The target is a four helix bundle protein.

Target sequence: MRDFRKYDVWALSHQLALEVYKITSEFPSSEKFQLTSQMQRAAYSIPSNIAEGCGRDSDKDFNRFLHIALGSAHELEYFFILAKDLSFINVQKQKEL

Starting nanobody, numbered sequentially along the chain: QVQLQESGGGLVQAGGSLRLSCAASGRTISIPYVGWFRQAPGKEREFVAAITMVLGLTKYVDSVKGRFTISRDNSKNTVYLEMNSLKPEDTAVYYCGAPREFSLNLDILEDFDYWGQGTQVTVSS

Folding the sequences together gives this model.
Amino acid sequence: MRDFRKYDVWALSHQLALEVYKITSEFPSSEKFQLTSQMQRAAYSIPSNIAEGCGRDSDKDFNRFLHIALGSAHELEYFFILAKDLSFINVQKQKEL
Amino acid sequence: QVQLQESGGGLVQAGGSLRLSCAASGRTISIPYVGWFRQAPGKEREFVAAITMVLGLTKYVDSVKGRFTISRDNSKNTVYLEMNSLKPEDTAVYYCGAPREFSLNLDILEDFDYWGQGTQVTVSS
Repeated sequence: MRDFRKYDVWALSHQLALEVYKITSEFPSSEKFQLTSQMQRAAYSIPSNIAEGCGRDSDKDFNRFLHIALGSAHELEYFFILAKDLSFINVQKQKEL
Repeated sequence: QVQLQESGGGLVQAGGSLRLSCAASGRTISIPYVGWFRQAPGKEREFVAAITMVLGLTKYVDSVKGRFTISRDNSKNTVYLEMNSLKPEDTAVYYCGAPREFSLNLDILEDFDYWGQGTQVTVSS
């Protein structure tokens, strides 16, 4: 089994998830159960699926969870675009993420 | 097949800045990340920085943190390495590379399958 803590992508995506929580705390409270929650879910899904894949016995299962993590990464990319266009995130904060 | 081409190298005085570009062409849709490596005369090629293409997650070697910035422009299939506060020790040929398949570590030289021709960066004191 793989130790997910040793992988760059897990560590970086974990830190990204922490930043998403920080940024979405500034969103309007009306979004608490909508955009805020969806962005947070997409963000933590990346490192969580990498970690689950690392716990699998077969390379097929490992690869399947990496593809799920990639899907969450694409979803989060869209949410950054949406949040920027709604002016919840300024351009400088998006570039820092 | 992916083609990578570096540009932007040159001669600069210590403390100066340069911006390198890595333009990708061909079957670029599957490139998961791009890395910059450098090779000084008589030394092995070493990792400098990498960026993932979907979310822009970055990793740097410790010796360049705070001085170099990697970024990407997906609309142009181009990755940039902005080098500030350059030191003579940064003198090397800089290569950009891309793997064929995603790897969970971004700095493993052997995981990179496609390489550019290299661009020379020389920092004079």

All structures and binding outcomes here are model predictions, and none has been measured.

## Trial 1: K59N and F102E

The nanobody's Lys59, in CDR2, forms a salt bridge with target Asp8, while Phe102 in CDR3 rests against target Val9. Replacing both is expected to reduce affinity. The variant has no reliable pose, but losing a charge pair and putting an acid beside a hydrophobic residue could both hurt.

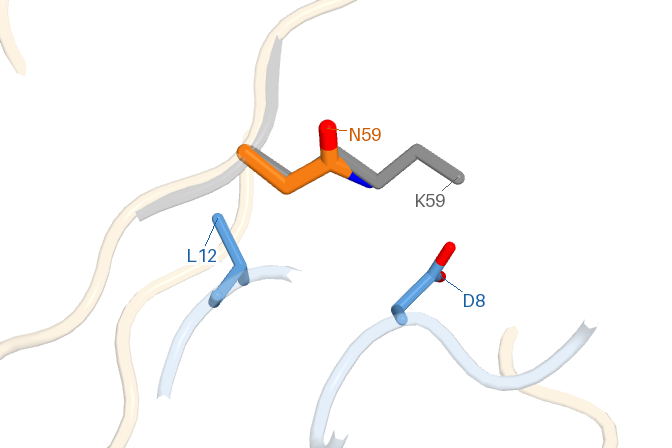
K59N near target Asp8 and Leu12, overlaid on the earlier pose, with the old side chain gray, the new one orange and target residues blue. The close-ups each come from a single predicted structure, whose polar contacts are dashed; only those that persist from model to model count as bonds in the text.

## Trial 2: V54L, S103P and L104Y

Binder Val54 sits against target Ala73, His74 and Glu77, and Ser103 grazes Val9. Leu104 nestles among the target's Tyr7, Val9, Phe62 and Leu66, making backbone hydrogen bonds with Asp8 and Val9. Expected affinity falls, and the model cannot place the variant with confidence. Larger side chains may crowd these sites, or proline may distort the loop.

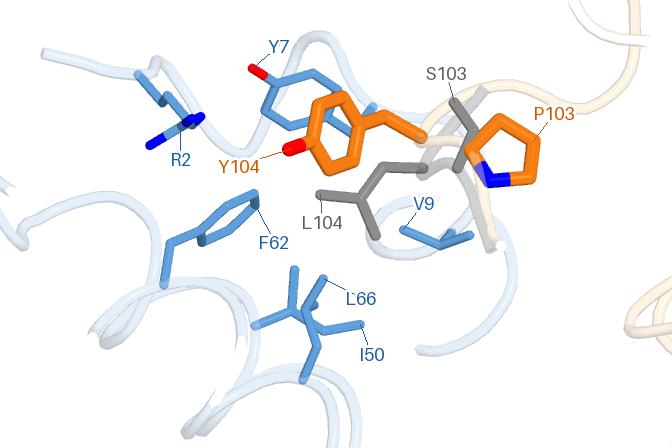
L104Y and S103P with target Tyr7, Val9, Phe62 and Leu66.

## Trial 3: V54R and T58S

Binder Val54 lies on the helix carrying target Ala73 and Glu77, while Thr58 only brushes target Leu12. The pair is expected to reduce affinity, with no dependable pose. Arginine could in principle pair with Glu77, but may be too long for this spot.

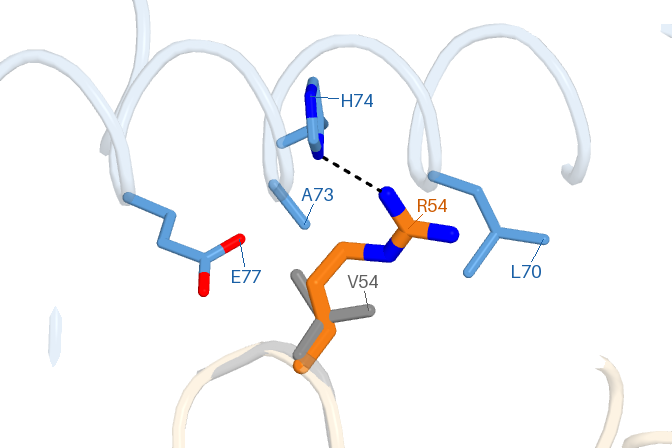
V54R beside target Leu70, Ala73, His74 and Glu77.

## Trial 4: I29L and M53R

Neither Ile29 in CDR1 nor Met53 in CDR2 touches the target consistently. These changes are expected to enhance affinity, and the variant becomes the running best.

Arg53 now just reaches target His74 and Glu77, and binder Leu55 gains a backbone hydrogen bond to Glu77. Leu29 makes no lasting contact. A positive charge near the glutamate is a plausible explanation, though the changes were not tested separately.

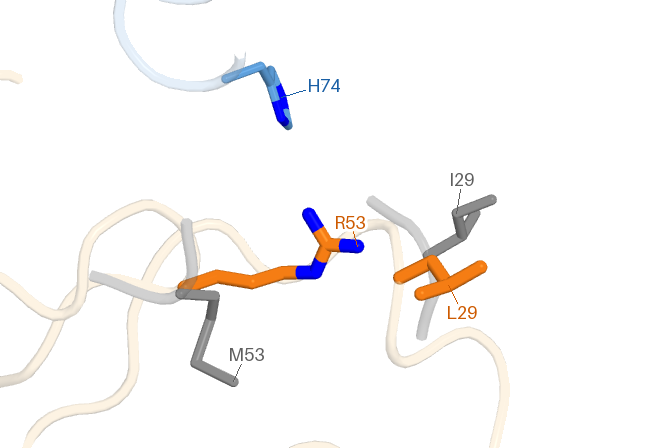
M53R and I29L with target His74.

## Trial 5: F102H and N105Y

Binder Phe102 leans on target Val9. Asn105 lies against target Tyr7 and Asp8 and hydrogen-bonds to the Asp8 backbone. A large reduction in affinity is expected, and the pose becomes uncertain. Tyrosine probably cannot reproduce asparagine's short-range bond, and histidine is a more polar partner for valine.

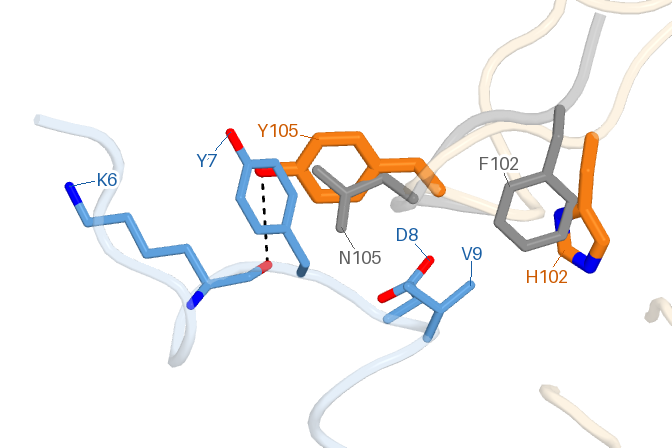
N105Y and F102H alongside target Lys6, Tyr7, Asp8 and Val9.

## Trial 6: L29I and S30R

Binder Leu29 and Ser30 have no consistent target contacts. Affinity is expected to stay about the same, so the running best is retained. The replacements also stay clear of the target, which hints that Arg53 mattered more in trial 4.

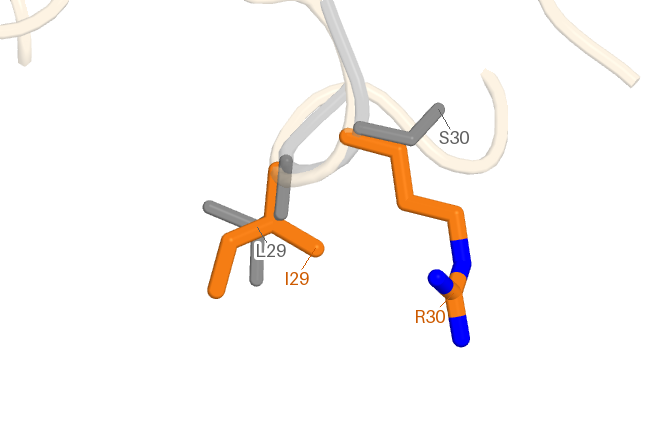
L29I and S30R, with no target residue close enough to draw.

## Trial 7: L57I and P99A

The nanobody's Leu57 covers target Leu12 and Leu16, while Pro99 makes no steady contact. Together the changes are expected to reduce affinity sharply, and no clear pose emerges. Isoleucine's branching near the backbone may fit poorly, or CDR3 may need proline to hold its shape.

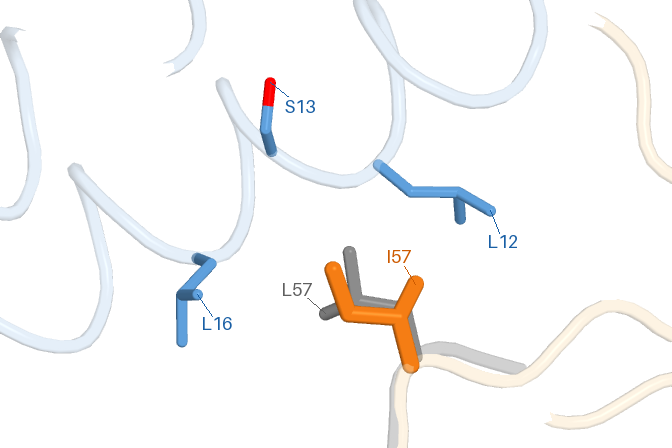
L57I next to target Leu12, Ser13 and Leu16.

## Trial 8: L57F and L104V

Both binder leucines meet hydrophobic surfaces: Leu57 at target Leu12 and Leu16, and Leu104 at Tyr7, Val9, Phe62 and Leu66. The model expects reduced affinity and leaves the pose unresolved. Both replacements are hydrophobic too, so shape probably matters: phenylalanine may be too broad, or valine too short.

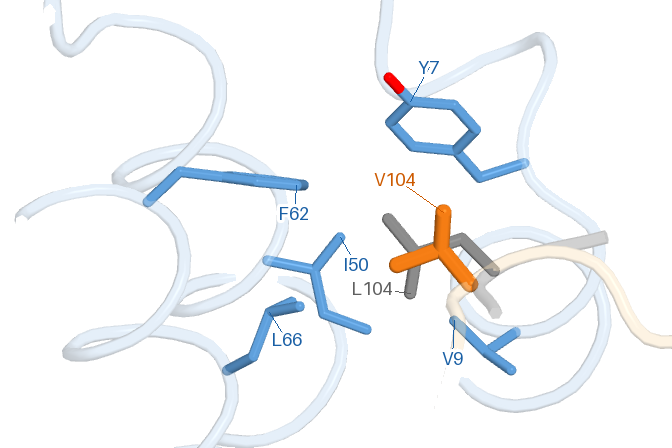
L104V among target Tyr7, Val9, Phe62 and Leu66.

## Trial 9: L55G, L57Q and F102L

Binder Leu55 contacts target Leu16, Ala73, Leu76, Glu77 and Phe80, with a backbone hydrogen bond to Glu77. Leu57 rests on target Leu12 and Leu16, and Phe102 on Val9. The combination is expected to enhance affinity greatly and becomes the running best.

Gly55 forms a backbone-to-backbone hydrogen bond with target Leu97. Gln57 still lies against both leucines and adds a hydrogen bond to the Leu12 backbone, while Leu102 keeps the Val9 contact. Binder Arg53 now makes a salt bridge with Glu77, and framework Arg72 bonds to the backbone of target Lys95 and Glu96. Val54 loses its contact with His74, and Leu104 its packing against Val9.

Removing the side chain at 55 may make room for the end of the target chain to settle against the nanobody, although no change can take sole credit.

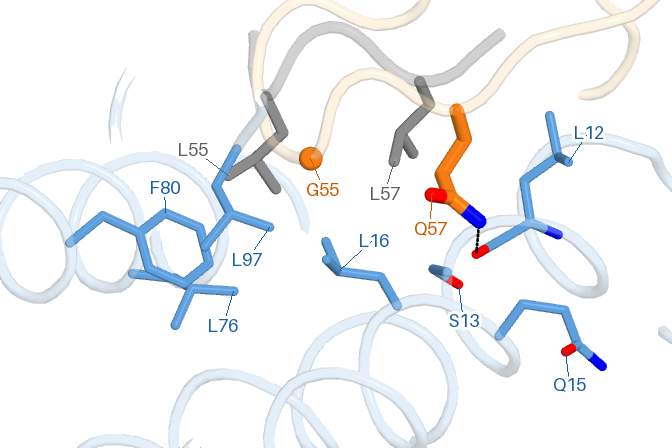
L55G and L57Q with target Leu12, Leu16, Leu76, Phe80 and Leu97.

## Trial 10: L104R and N105G

Binder Leu104 sits among target Tyr7, Phe62 and Leu66, and Asn105 bonds to the Asp8 backbone. Expected affinity drops steeply, with no trustworthy pose. The likely problems are a charge in a hydrophobic site and the loss of asparagine's hydrogen-bonding side chain.

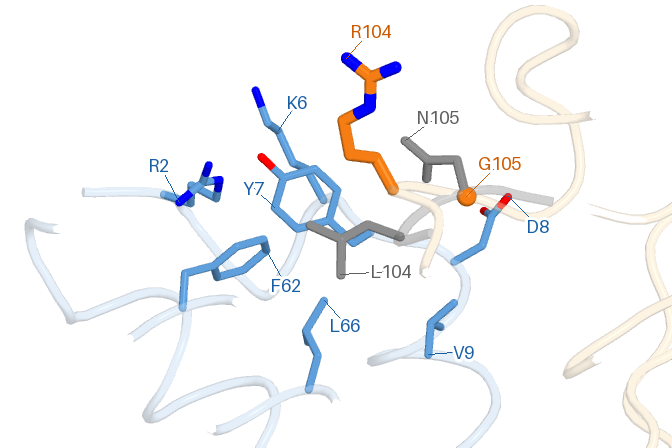
L104R and N105G overlaid on the earlier pose, near target Tyr7, Asp8, Phe62 and Leu66.

## Trial 11: G55N, T58S and L106V

Binder Gly55 bonds to target Leu97, and Thr58 skims Leu12. Leu106 contacts target Leu12 and makes a backbone hydrogen bond to Asp8. These changes are expected to reduce affinity greatly, and the placement is uncertain. Asparagine may obstruct Leu97, while valine may fall short of Leu12.

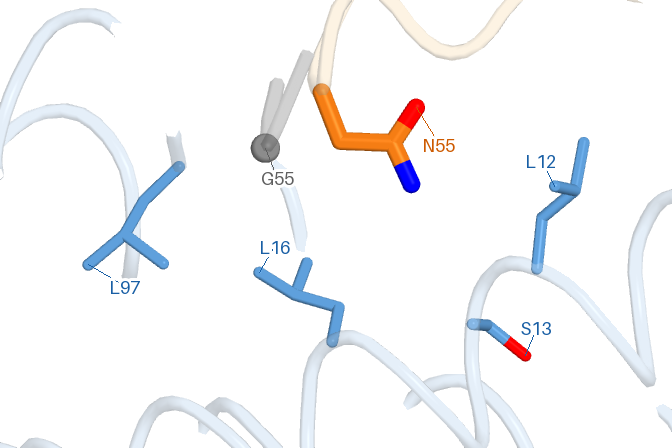
G55N near target Leu12, Leu16 and Leu97.

## Trial 12: L29I and G55L

Binder Leu29 now grazes target His74, and Gly55 pairs with the Leu97 backbone. Restoring both starting residues is expected to reduce affinity substantially, leaving no settled pose. L29I was tolerated in trial 6, on an earlier design, so suspicion falls on the bulk at 55.

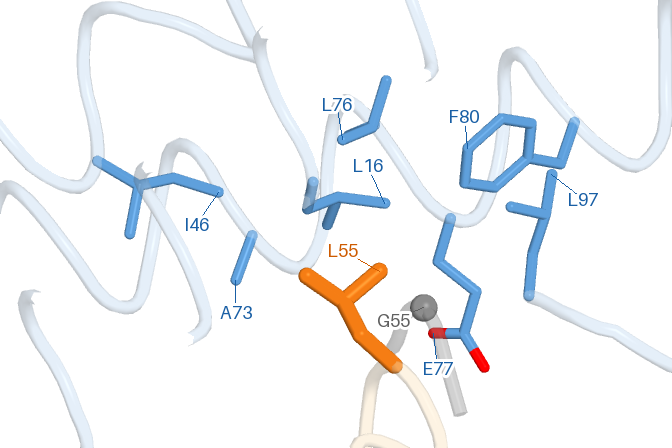
G55L amid target Leu16, Leu76, Glu77, Phe80 and Leu97.

## Trial 13: V34T and L102F

Binder Val34 has no regular target contact, while Leu102 rests on target Val9. The expected result is a major reduction in affinity.

Phe102 nevertheless touches both Val9 and Leu66, and Leu104 regains its packing against Val9, so the contacts do not explain the loss. Thr34 stays off the target but might disturb the nanobody's own packing.

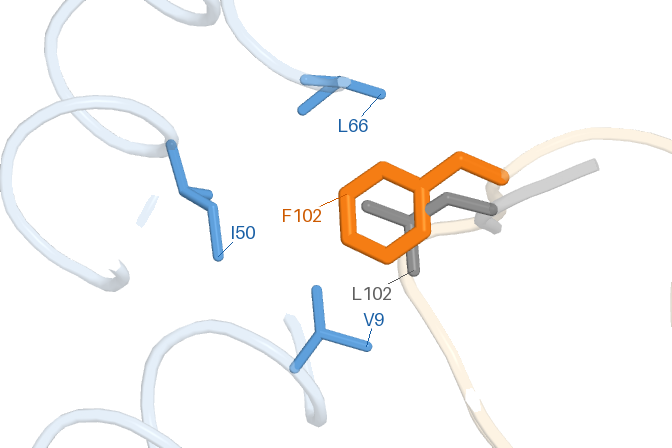
L102F with target Val9, Ile50 and Leu66.

## Trial 14: S103T and F112Y

Binder Ser103 lightly touches target Val9, and Phe112 makes no sustained contact. The model expects enhanced affinity, making this the running best.

Thr103 still only grazes Val9, Tyr112 remains off the interface, and Leu102 loosens its contact with Val9. The contacts offer no explanation, though a better-supported CDR3 shape is possible.

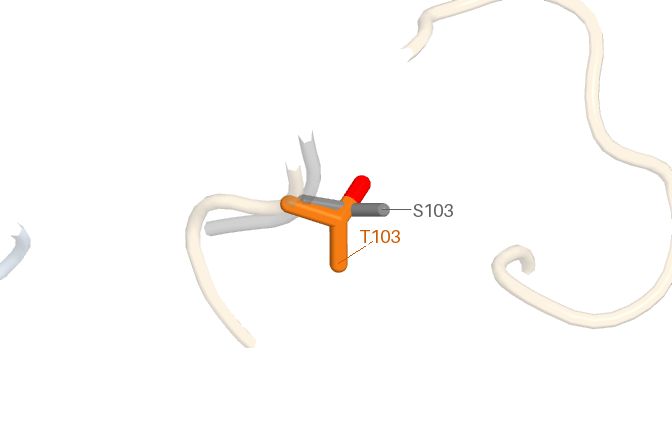
S103T, with no target residue near enough to show.

## Trial 15: V34T and Q57I

Binder Val34 lies away from the interface, and Gln57 rests against target Leu12 and Leu16. Affinity is expected to fall sharply.

Ile57 keeps both contacts and Leu104 again packs against Val9, so the cause is not visible at the interface. V34T and isoleucine at 57 have each appeared in another large predicted loss, and either could be responsible.

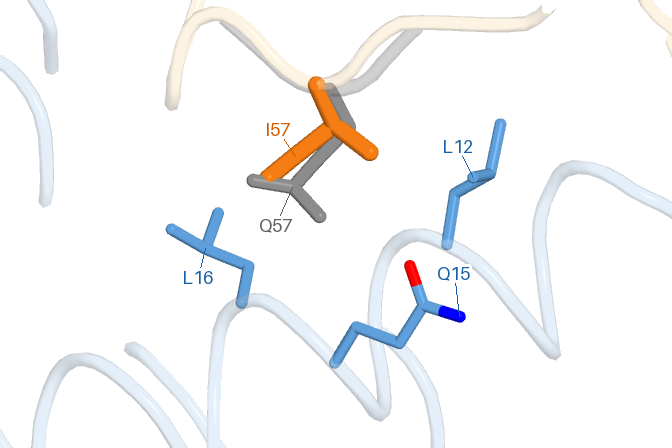
Q57I beside target Leu12, Gln15 and Leu16.

## Trial 16: V54E and L106Y

Binder Val54 meets target Ala73 and Glu77, while Leu106 touches Leu12 and bonds to Asp8 through its backbone. The changes are expected to reduce affinity heavily, and the model finds no convincing pose. Glutamate may be repelled by Glu77, and tyrosine may be too bulky beside Leu12.

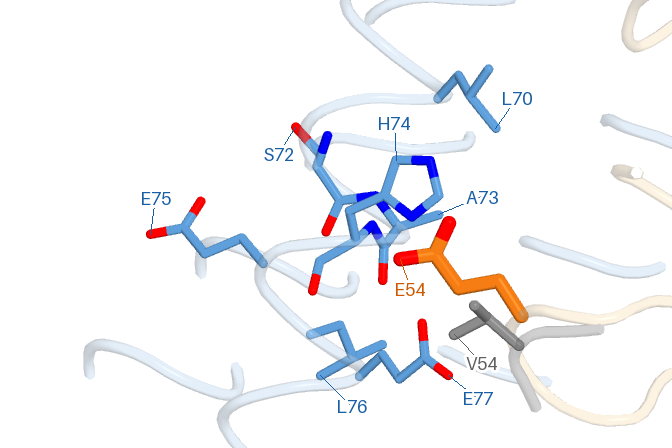
V54E overlaid on the earlier pose, near target Ala73, His74 and Glu77.

## Trial 17: G55F, L102V and L104F

Binder Gly55 bonds to target Leu97, Leu102 brushes Val9 and Leu66, and Leu104 sits against Tyr7 and Phe62. Here the model expects a large reduction in affinity and gives no reliable pose. Either new ring could crowd a site where backbones need to approach closely.

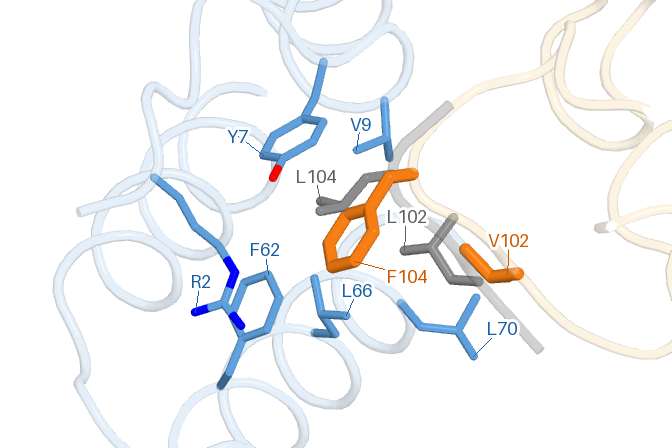
L104F and L102V with target Tyr7, Val9, Phe62 and Leu66.

## The overall best

The best design comes from trial 14 and carries I29L, M53R, L55G, L57Q, F102L, S103T and F112Y. Its interface is confidently modelled, and its expected affinity is far above that of the starting nanobody.

Final sequence: QVQLQESGGGLVQAGGSLRLSCAASGRTLSIPYVGWFRQAPGKEREFVAAITRVGGQTKYVDSVKGRFTISRDNSKNTVYLEMNSLKPEDTAVYYCGAPRELTLNLDILEDYDYWGQGTQVTVSS

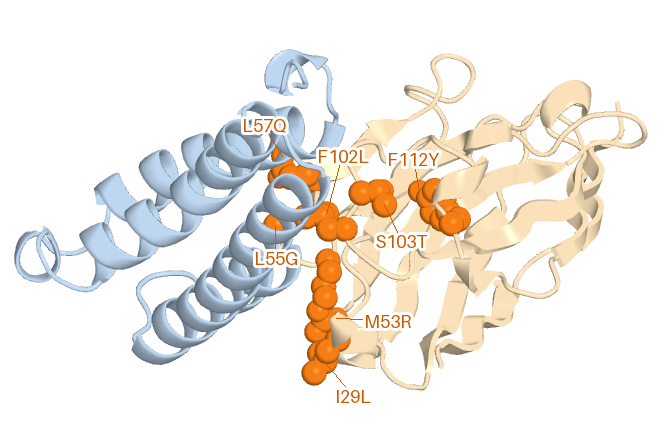
The final complex, with the target pale blue, the binder pale orange and side chains that differ from the start as orange spheres.

## What this target wants

The predictions favor a CDR3 that hydrogen-bonds to the backbone of target Asp8 and Val9. Binder Leu104 supplies a medium-sized hydrophobic side chain for Tyr7 and Phe62, Asn105 a short polar one for the Asp8 backbone, and Leu106 a hydrophobic contact with Leu12.

In CDR2, they favor positive charges facing the target's acids, with Arg53 at Glu77 and Lys59 at Asp8. Compact Val54 suits Ala73, and Gln57 lies across Leu12 and Leu16. Glycine at 55 appears to leave room for the target's Lys95 to Leu97, whose backbone is held by framework Arg72. Binder Asp107 remains close to the like charge of target Asp8, and no trial tests it.

The predictions argue against adding a side chain at 55, bulk or charge at 54, isoleucine at 57, threonine at 34, and the replacements tried at 104 to 106. Every trial combined changes, so these warnings apply most firmly to the combinations tested.